# Sequence Changes and Predicted Contacts in a Nanobody Against a DUF2325 Domain-Containing Protein

The site addressed here poses a mixed chemical problem. A helix offers tyrosines, a methionine and glutamines; a neighbouring strand presents phenylalanines along with its backbone; and a second helix and the chain end add acidic residues close to arginines. A binder must cover greasy surface, satisfy polar groups and avoid setting like charges against each other.

The target is a DUF2325 domain-containing protein from Eubacteriales, and the binder is a nanobody. Structures and outcomes alike are computed, not measured, and may not reflect real binding.

Target sequence: MKKAIAAKRITIVGGNENWVKKLRQEFPNWKFVSASVSSTVDNMSILKAERVILFTDTLGHSNYYKFMQTIQSHHIPFSFLHGVNIERNIIQIYDDIFEKR

Starting binder sequence: QVQLQESGGGLVQAGGSLRLSCAASGSISSFNFIGWYRQAPGKQRELVAVINDGGTNYADSVKGRFTISRDNAKNTVYLQMDSLRPEDTAVYYCNAAYGFGRGDNYWGQGTQVTVSS

Numbering is sequential along each chain, not a standard antibody scheme. Each design is compared with the baseline, the best design so far. Its edits are carried forward only if the modelled interaction gets stronger; otherwise the next design returns to the same baseline.

## 1. G101->V and N105->G

With G101->V and N105->G, both in CDR3, the modelled interaction gets much weaker. In the baseline, binder G101 pairs backbone to backbone with target F80, and N105 lies against target F78. The model no longer places the edited binder with confidence. One likely factor is that glycine has no side chain to cover F78, but the two edits are not separated.

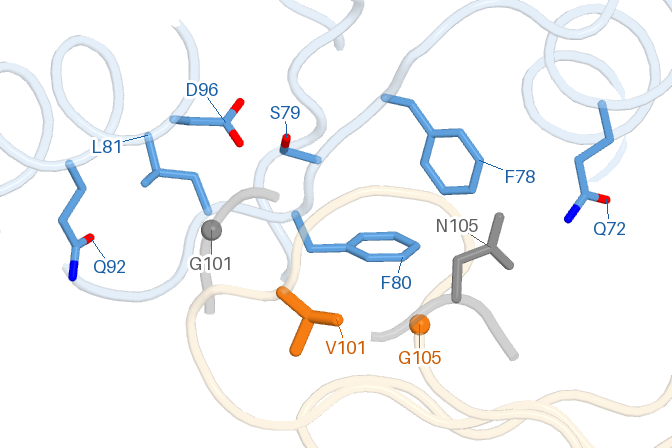
Close-up of G101->V and N105->G near target F78, F80 and Q92, with old side chains gray, new ones orange and target residues blue. Here and below, any dashes link polar atoms that lie close in one sampled model; the text counts only contacts that most of the models share.

## 2. V50->K, Y58->W, F100->Y and R102->Y

V50->K and Y58->W in CDR2, with F100->Y and R102->Y in CDR3, leave the modelled interaction much weaker. Binder V50 sits against target Y64, Y58 grazes Y65, and F100 covers L81, H82 and Q92. R102 holds D96 and E99 through hydrogen bonds, despite target R51 and R101 nearby. No reliable placement survives. Tyrosine lacks arginine's positive charge, which probably suits this acidic stretch, though any of the four edits could be responsible.

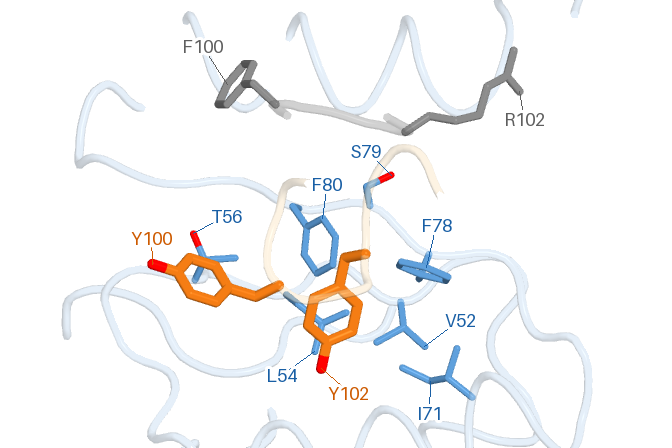
Close-up of F100->Y and R102->Y, laid onto the earlier design's pose, with target F78, S79 and F80 among the residues drawn.

## 3. N52->R

N52->R, a single edit in CDR2, makes the modelled interaction stronger. The asparagine hydrogen-bonds to target H61 and rests against it. The arginine side chain instead hydrogen-bonds to the backbone of target L59 and G60, while binder F33 also gains contact with L59. Arginine's longer side chain plausibly allows this further reach. R52 joins the baseline.

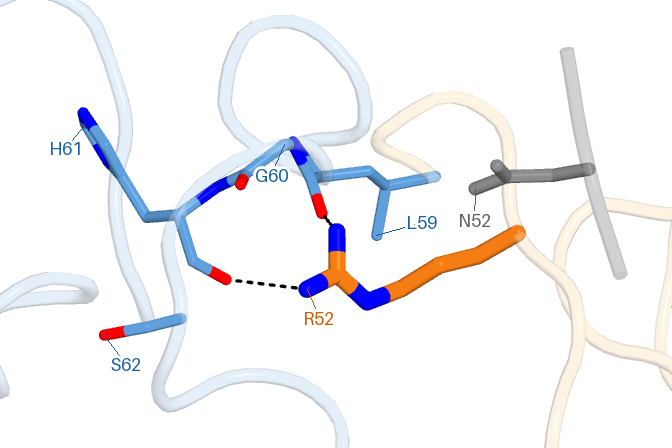
Close-up of N52->R with target L59, G60, H61 and S62.

## 4. F33->D

For F33->D in CDR1, the modelled interaction gets much weaker. Binder F33 covers target L59, Y64, M68 and F80; D33 keeps only Y64, to which it now hydrogen-bonds. R52 also gives up its hydrogen bonds to L59 and G60 and leans on Y64. In this setting, a small, charged side chain seems a poor replacement for aromatic cover over greasy residues.

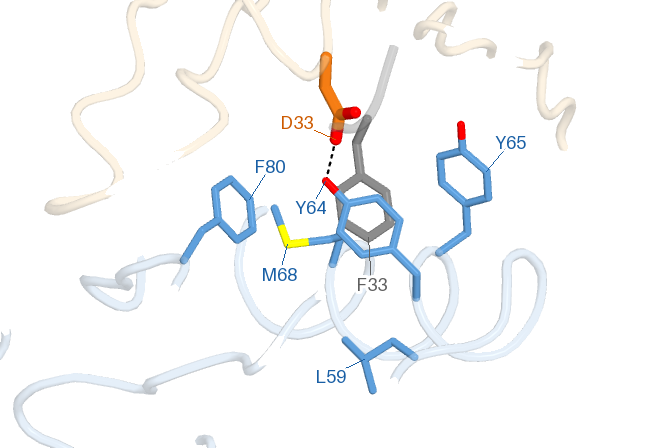
Close-up of F33->D with target L59, Y64, Y65, M68 and F80.

## 5. N32->V, F33->N, R102->Y and G103->S

N32->V and F33->N in CDR1, combined with R102->Y and G103->S in CDR3, make the modelled interaction much weaker. Binder N32 touches target L59 and F80, F33 spans the greasy patch, and R102 bonds to D96 and E99; G103 has no steady contact. The edited binder has no dependable pose. Asparagine at 33 is smaller and more polar than phenylalanine, a possible part of the loss, but the edits arrive together.

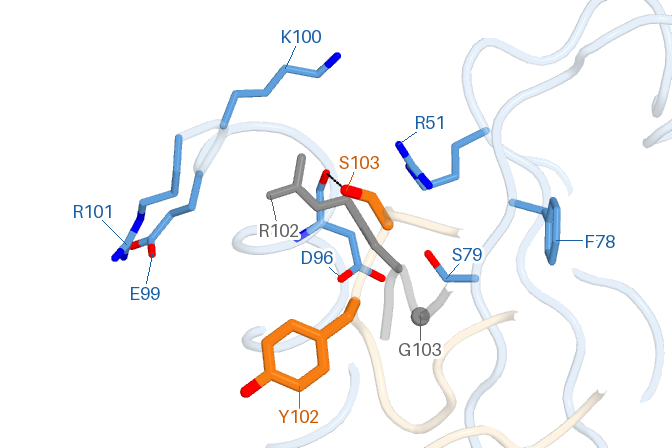
Close-up of R102->Y and G103->S with target R51, F78, D96, E99 and R101 among the residues drawn.

## 6. R52->N and G101->Y

R52->N in CDR2 plus G101->Y in CDR3 gives a much weaker modelled interaction. The first edit restores the starting residue and removes the arginine that reaches the backbone of target L59 and G60. The second puts a large ring where binder G101 pairs with F80. Confidence in the pose disappears. The ring's bulk may disturb that pairing, although this design cannot divide the blame.

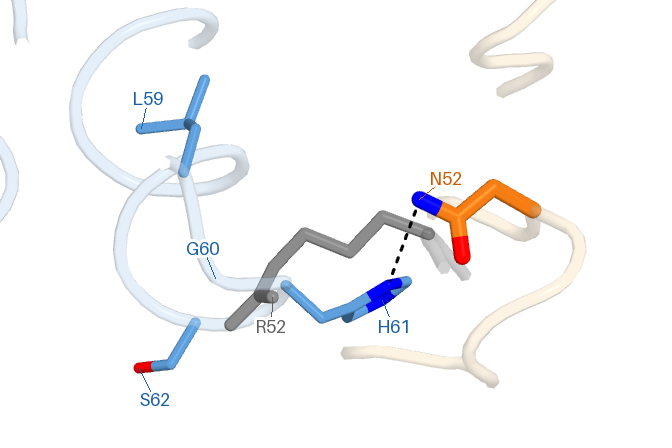
Close-up of R52->N with target L59, G60, H61 and S62.

## 7. F33->G, R52->K, G99->D and D104->K

The set is F33->G in CDR1, R52->K in CDR2, and G99->D and D104->K in CDR3; with it, the modelled interaction gets much weaker. Binder F33 and R52 both have substantial contacts, G99 just brushes target F80, and D104 has no steady contact. The new pose is too uncertain to read. Glycine at 33 strips away the aromatic cover over L59, Y64, M68 and F80, a probable contributor among four candidates.

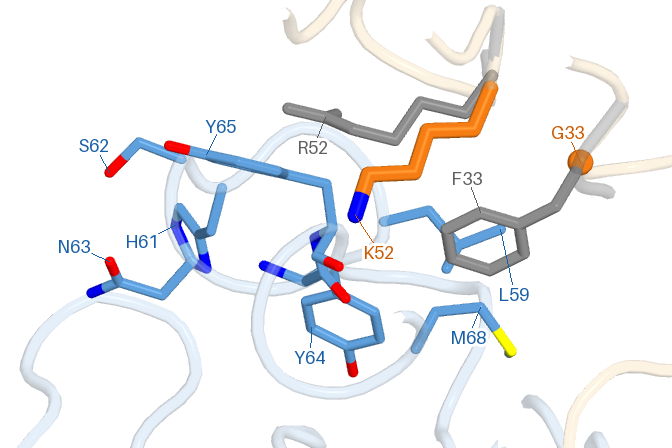
Close-up of F33->G and R52->K, laid onto the earlier design's pose, with target L59, H61, Y64 and M68 among the residues drawn.

## 8. R52->E and G99->P

When R52->E in CDR2 is joined by G99->P in CDR3, the modelled interaction becomes much weaker. Binder R52 hydrogen-bonds to the backbone of target L59 and G60, whereas G99 makes only light contact with F80. Neither replacement can be placed reliably. Glutamate is shorter than arginine and reverses its charge, so it may not recover those bonds; the proline's share remains unknown.

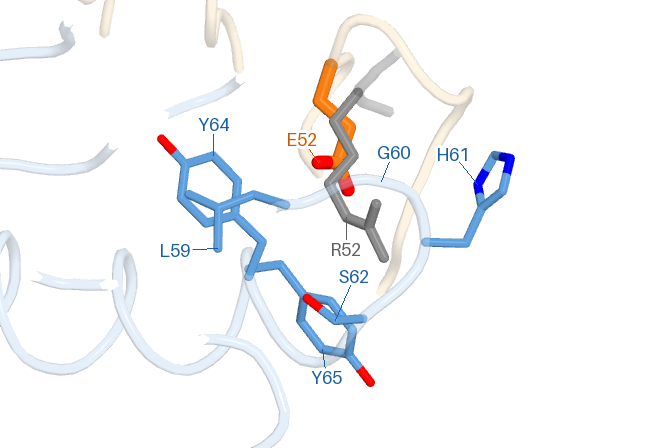
Close-up of R52->E with target L59, G60, H61, Y64 and Y65 among the residues drawn.

## 9. G54->L, G101->I, R102->I and D104->N

G54->L in CDR2, together with G101->I, R102->I and D104->N in CDR3, yields a much weaker modelled interaction. Binder G54 and D104 have no steady contacts, but G101 pairs with target F80 and R102 bonds to D96 and E99. The prediction offers no trustworthy replacement contacts. Isoleucine at 102 has neither charge nor a polar side-chain group, which could cost the E99 bond, yet the effects stay entangled.

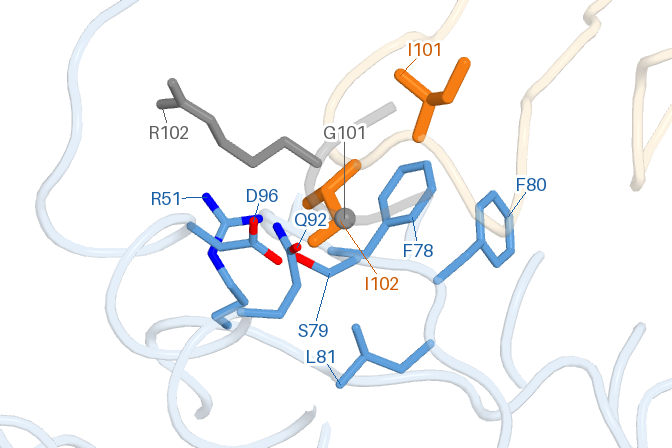
Close-up of G101->I and R102->I, laid onto the earlier design's pose, with target R51, F80, Q92 and D96 among the residues drawn.

## 10. G101->A

Under G101->A, a lone CDR3 edit, the modelled interaction gets weaker. The backbone pairing between binder G101 and target F80 disappears, leaving A101 with slight contact to Q92 and D96. Elsewhere, R52 loses G60 and F100 loses L81. Even one added methyl group may be unwelcome at this tight spot in the current pose.

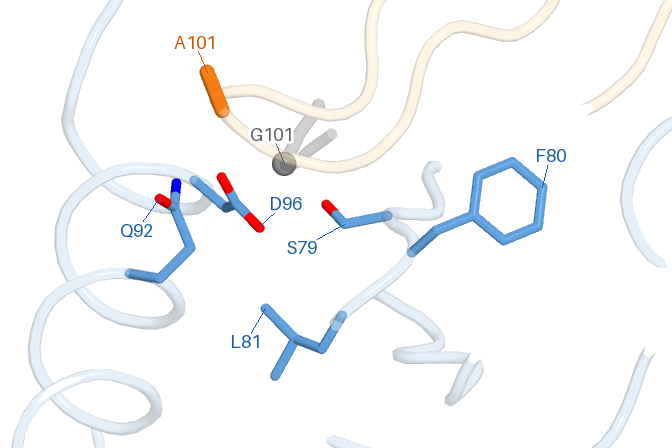
Close-up of G101->A with target S79, F80, L81, Q92 and D96.

## 11. N32->K, R52->F, G101->T and G103->D

N32->K in CDR1, R52->F in CDR2, and G101->T and G103->D in CDR3 come together, and the modelled interaction gets much weaker. Binder N32 lies against target L59 and F80, R52 bonds to L59 and G60, and G101 pairs with F80; G103 is free of steady contact. The model finds no secure arrangement. Phenylalanine's side chain cannot hydrogen-bond as arginine's does, one plausible loss among several.

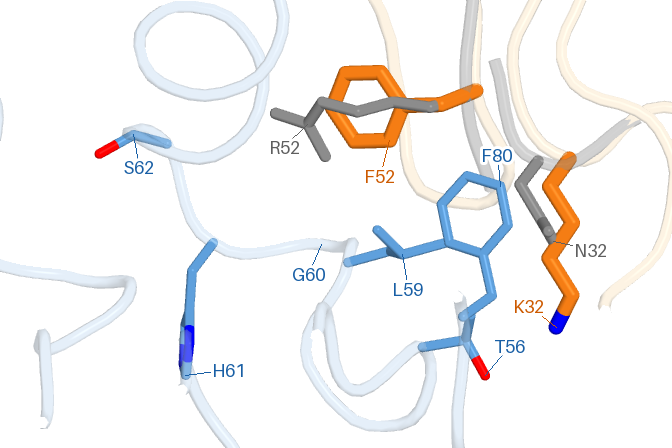
Close-up of N32->K and R52->F, laid onto the earlier design's pose, with target L59, G60, H61 and F80 among the residues drawn.

## 12. D104->N

D104->N, alone in CDR3, produces a weaker modelled interaction. This binder residue has no steady target contact as aspartate or as asparagine. Instead, F33 loses target L59, and R52 loses G60. The contacts do not explain how removing this negative charge leads to those distant changes.

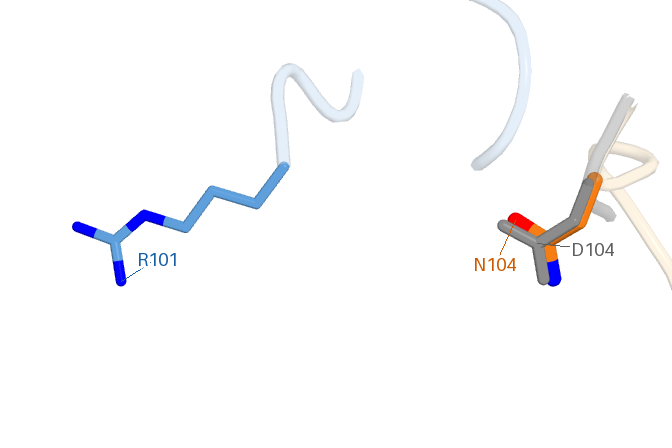
Close-up of D104->N with target R101.

## 13. G54->K, N57->P, Y58->D and G99->L

After G54->K, N57->P and Y58->D in CDR2 and G99->L in CDR3, the modelled interaction is much weaker. Binder N57 rests on target Y65 and Y58 skims it; G99 lightly meets F80, and G54 has no steady contact. The new pose cannot be trusted. Aspartate at 58 gives up an aromatic surface beside Y65, perhaps a small part of a loss shared by four edits.

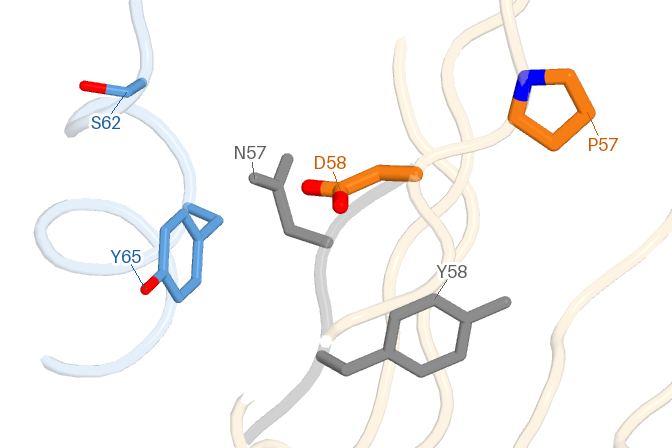
Close-up of N57->P and Y58->D, laid onto the earlier design's pose, with target S62 and Y65.

## 14. F33->A, N57->S, G99->R and G103->N

F33->A in CDR1, N57->S in CDR2, and G99->R and G103->N in CDR3 make the modelled interaction weaker. Binder A33 keeps target Y64 but loses L59, M68 and F80. S57 stays on Y65, R99 finds no steady contact, and N103 only skims F78, S79 and F80. New backbone bonds from L47 to Y65 and Q69 do not offset the decline. Alanine's small size probably leaves greasy surface exposed, but the edits are not isolated.

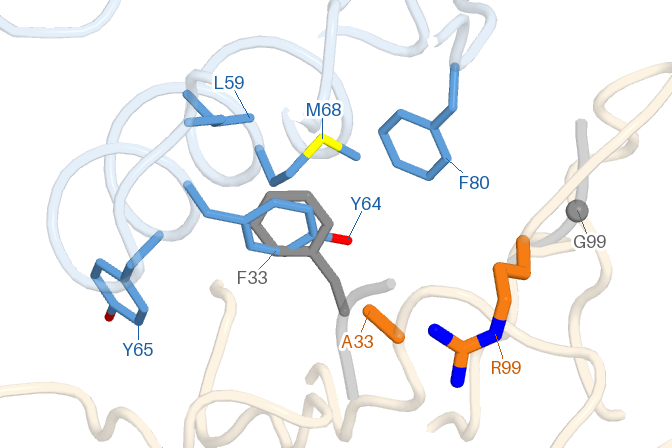
Close-up of F33->A and G99->R with target L59, Y64, Y65, M68 and F80.

## 15. F33->D, N57->Y, A97->V and G103->T

F33->D in CDR1, N57->Y in CDR2, and A97->V and G103->T in CDR3 together make the modelled interaction stronger. The pose shifts. Binder D33 hydrogen-bonds to target Y64, Y57 stays on Y65, and V97 remains against F78 and F80. T103, formerly glycine, now touches F78 and S79 and bonds to the backbone of F80. R52 loses L59 and G60. Threonine's added polar side chain may help, but no single edit earns the credit. All four enter the baseline.

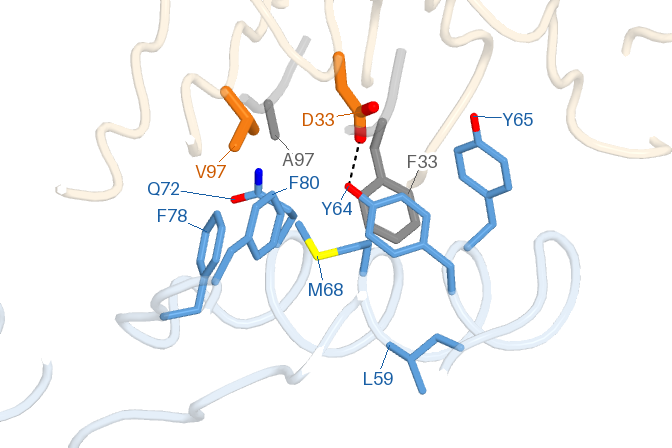
Close-up of F33->D and A97->V with target L59, Y64, M68, F78 and F80 among the residues drawn.

## 16. R52->L, G54->T, N95->R and R102->F

R52->L and G54->T in CDR2, with N95->R and R102->F in CDR3, result in a much weaker modelled interaction. In the shifted pose, binder R52 leans on target Y64, N95 hydrogen-bonds to Q72, and R102 touches R101; G54 is uninvolved. That arrangement is no longer predicted with confidence. Replacing asparagine with much larger arginine may upset the Q72 contact, though the cause could lie elsewhere in the set.

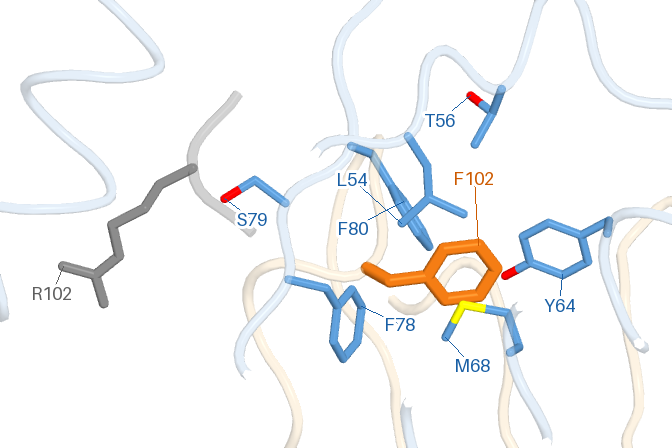
Close-up of R102->F, laid onto the earlier design's pose, with target Y64, M68, F78 and F80 among the residues drawn.

## 17. D33->F, R52->N, Y57->N and T103->G

D33->F in CDR1, R52->N and Y57->N in CDR2, and T103->G in CDR3 leave a much weaker modelled interaction. All four restore starting residues, while V97 stays. The baseline contacts at stake are binder D33 and R52 with target Y64, Y57 with Y65, and T103 with F78, S79 and F80. No firm pose replaces them. Glycine cannot supply threonine's side-chain bond to F80, a likely but unisolated loss.

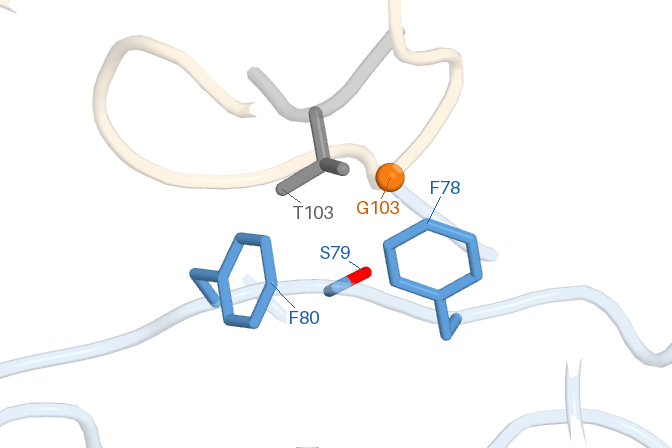
Close-up of T103->G with target F78, S79 and F80.

## 18. G101->Y

G101->Y, made alone in CDR3, turns the modelled interaction weaker. Binder G101 has only light contact with target F80 and Q92 in this pose, and Y101 retains just a faint touch on Q92. The large ring apparently finds no good surface here, so its size brings no predicted benefit.

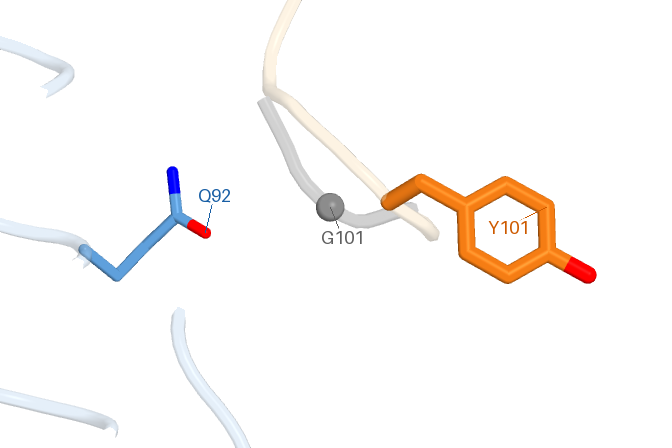
Close-up of G101->Y with target Q92.

## 19. G99->K and G101->Y

G99->K and G101->Y, neighbours in CDR3, give a stronger modelled interaction. Binder G99's backbone bond to target H82 gives way to a K99 side-chain bond to the backbone of F80, plus contact with its ring. Y101 now lies against Q92 and D95 and hydrogen-bonds to both. T103 also gains contact with F80. Since G101->Y alone weakens the prediction, lysine probably helps create a setting that suits tyrosine; lysine alone is untested. Both edits join the baseline.

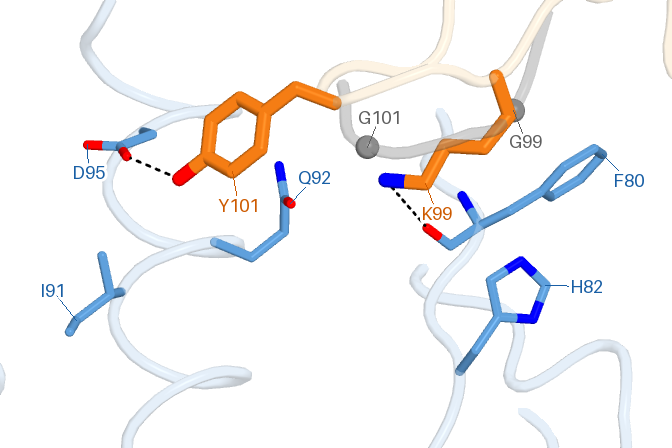
Close-up of G99->K and G101->Y with target F80, H82, I91, Q92 and D95.

## The resulting binder

The best design overall is the last one, carrying F33->D, N52->R, N57->Y, A97->V, G99->K, G101->Y and G103->T. Its modelled interaction is much stronger than that of the starting binder.

Final binder sequence: QVQLQESGGGLVQAGGSLRLSCAASGSISSFNDIGWYRQAPGKQRELVAVIRDGGTYYADSVKGRFTISRDNAKNTVYLQMDSLRPEDTAVYYCNAVYKFYRTDNYWGQGTQVTVSS

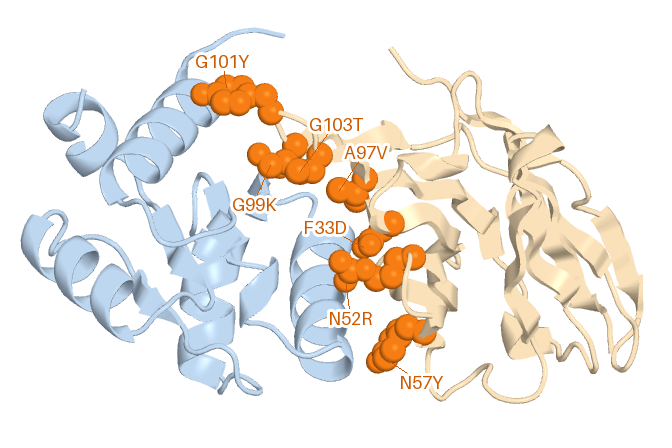
The whole final complex, with the target pale blue, the binder pale orange and the side chains that differ from the start shown as orange spheres.

## What this target wants from a binder

The predictions favor a CDR3 that follows target F78, S79 and F80 closely. V97 supplies compact greasy cover, while T103 and K99 combine contact with side-chain bonds to the F80 backbone. Position 101 depends on its surroundings: glycine serves the early pose, and tyrosine helps only beside K99, where it reaches Q92 and D95.

At 102, arginine is the safest choice. Tyrosine, isoleucine and phenylalanine all appear in much weaker designs, though always with other edits. Nearby target arginines are a caution, but D96 and E99 offer partners.

Around target Y64 and Y65, position 52 favors arginine, the one substitution there shown to help alone. Y57 adds an aromatic side chain beside Y65. Position 33 needs a matched context: phenylalanine covers the greasy patch in the early pose, and aspartate fails alone but belongs to the stronger shifted design. Near Q72, polar N95 and N105 both provide hydrogen bonds in the final model.

The predictions advise against stripping side chains from contact positions, placing bulk at 101 without a suitable neighbour, or treating residues without contacts as free to change. D104->N weakens the prediction by itself, and every design altering G54 is much weaker, although those edits never occur alone.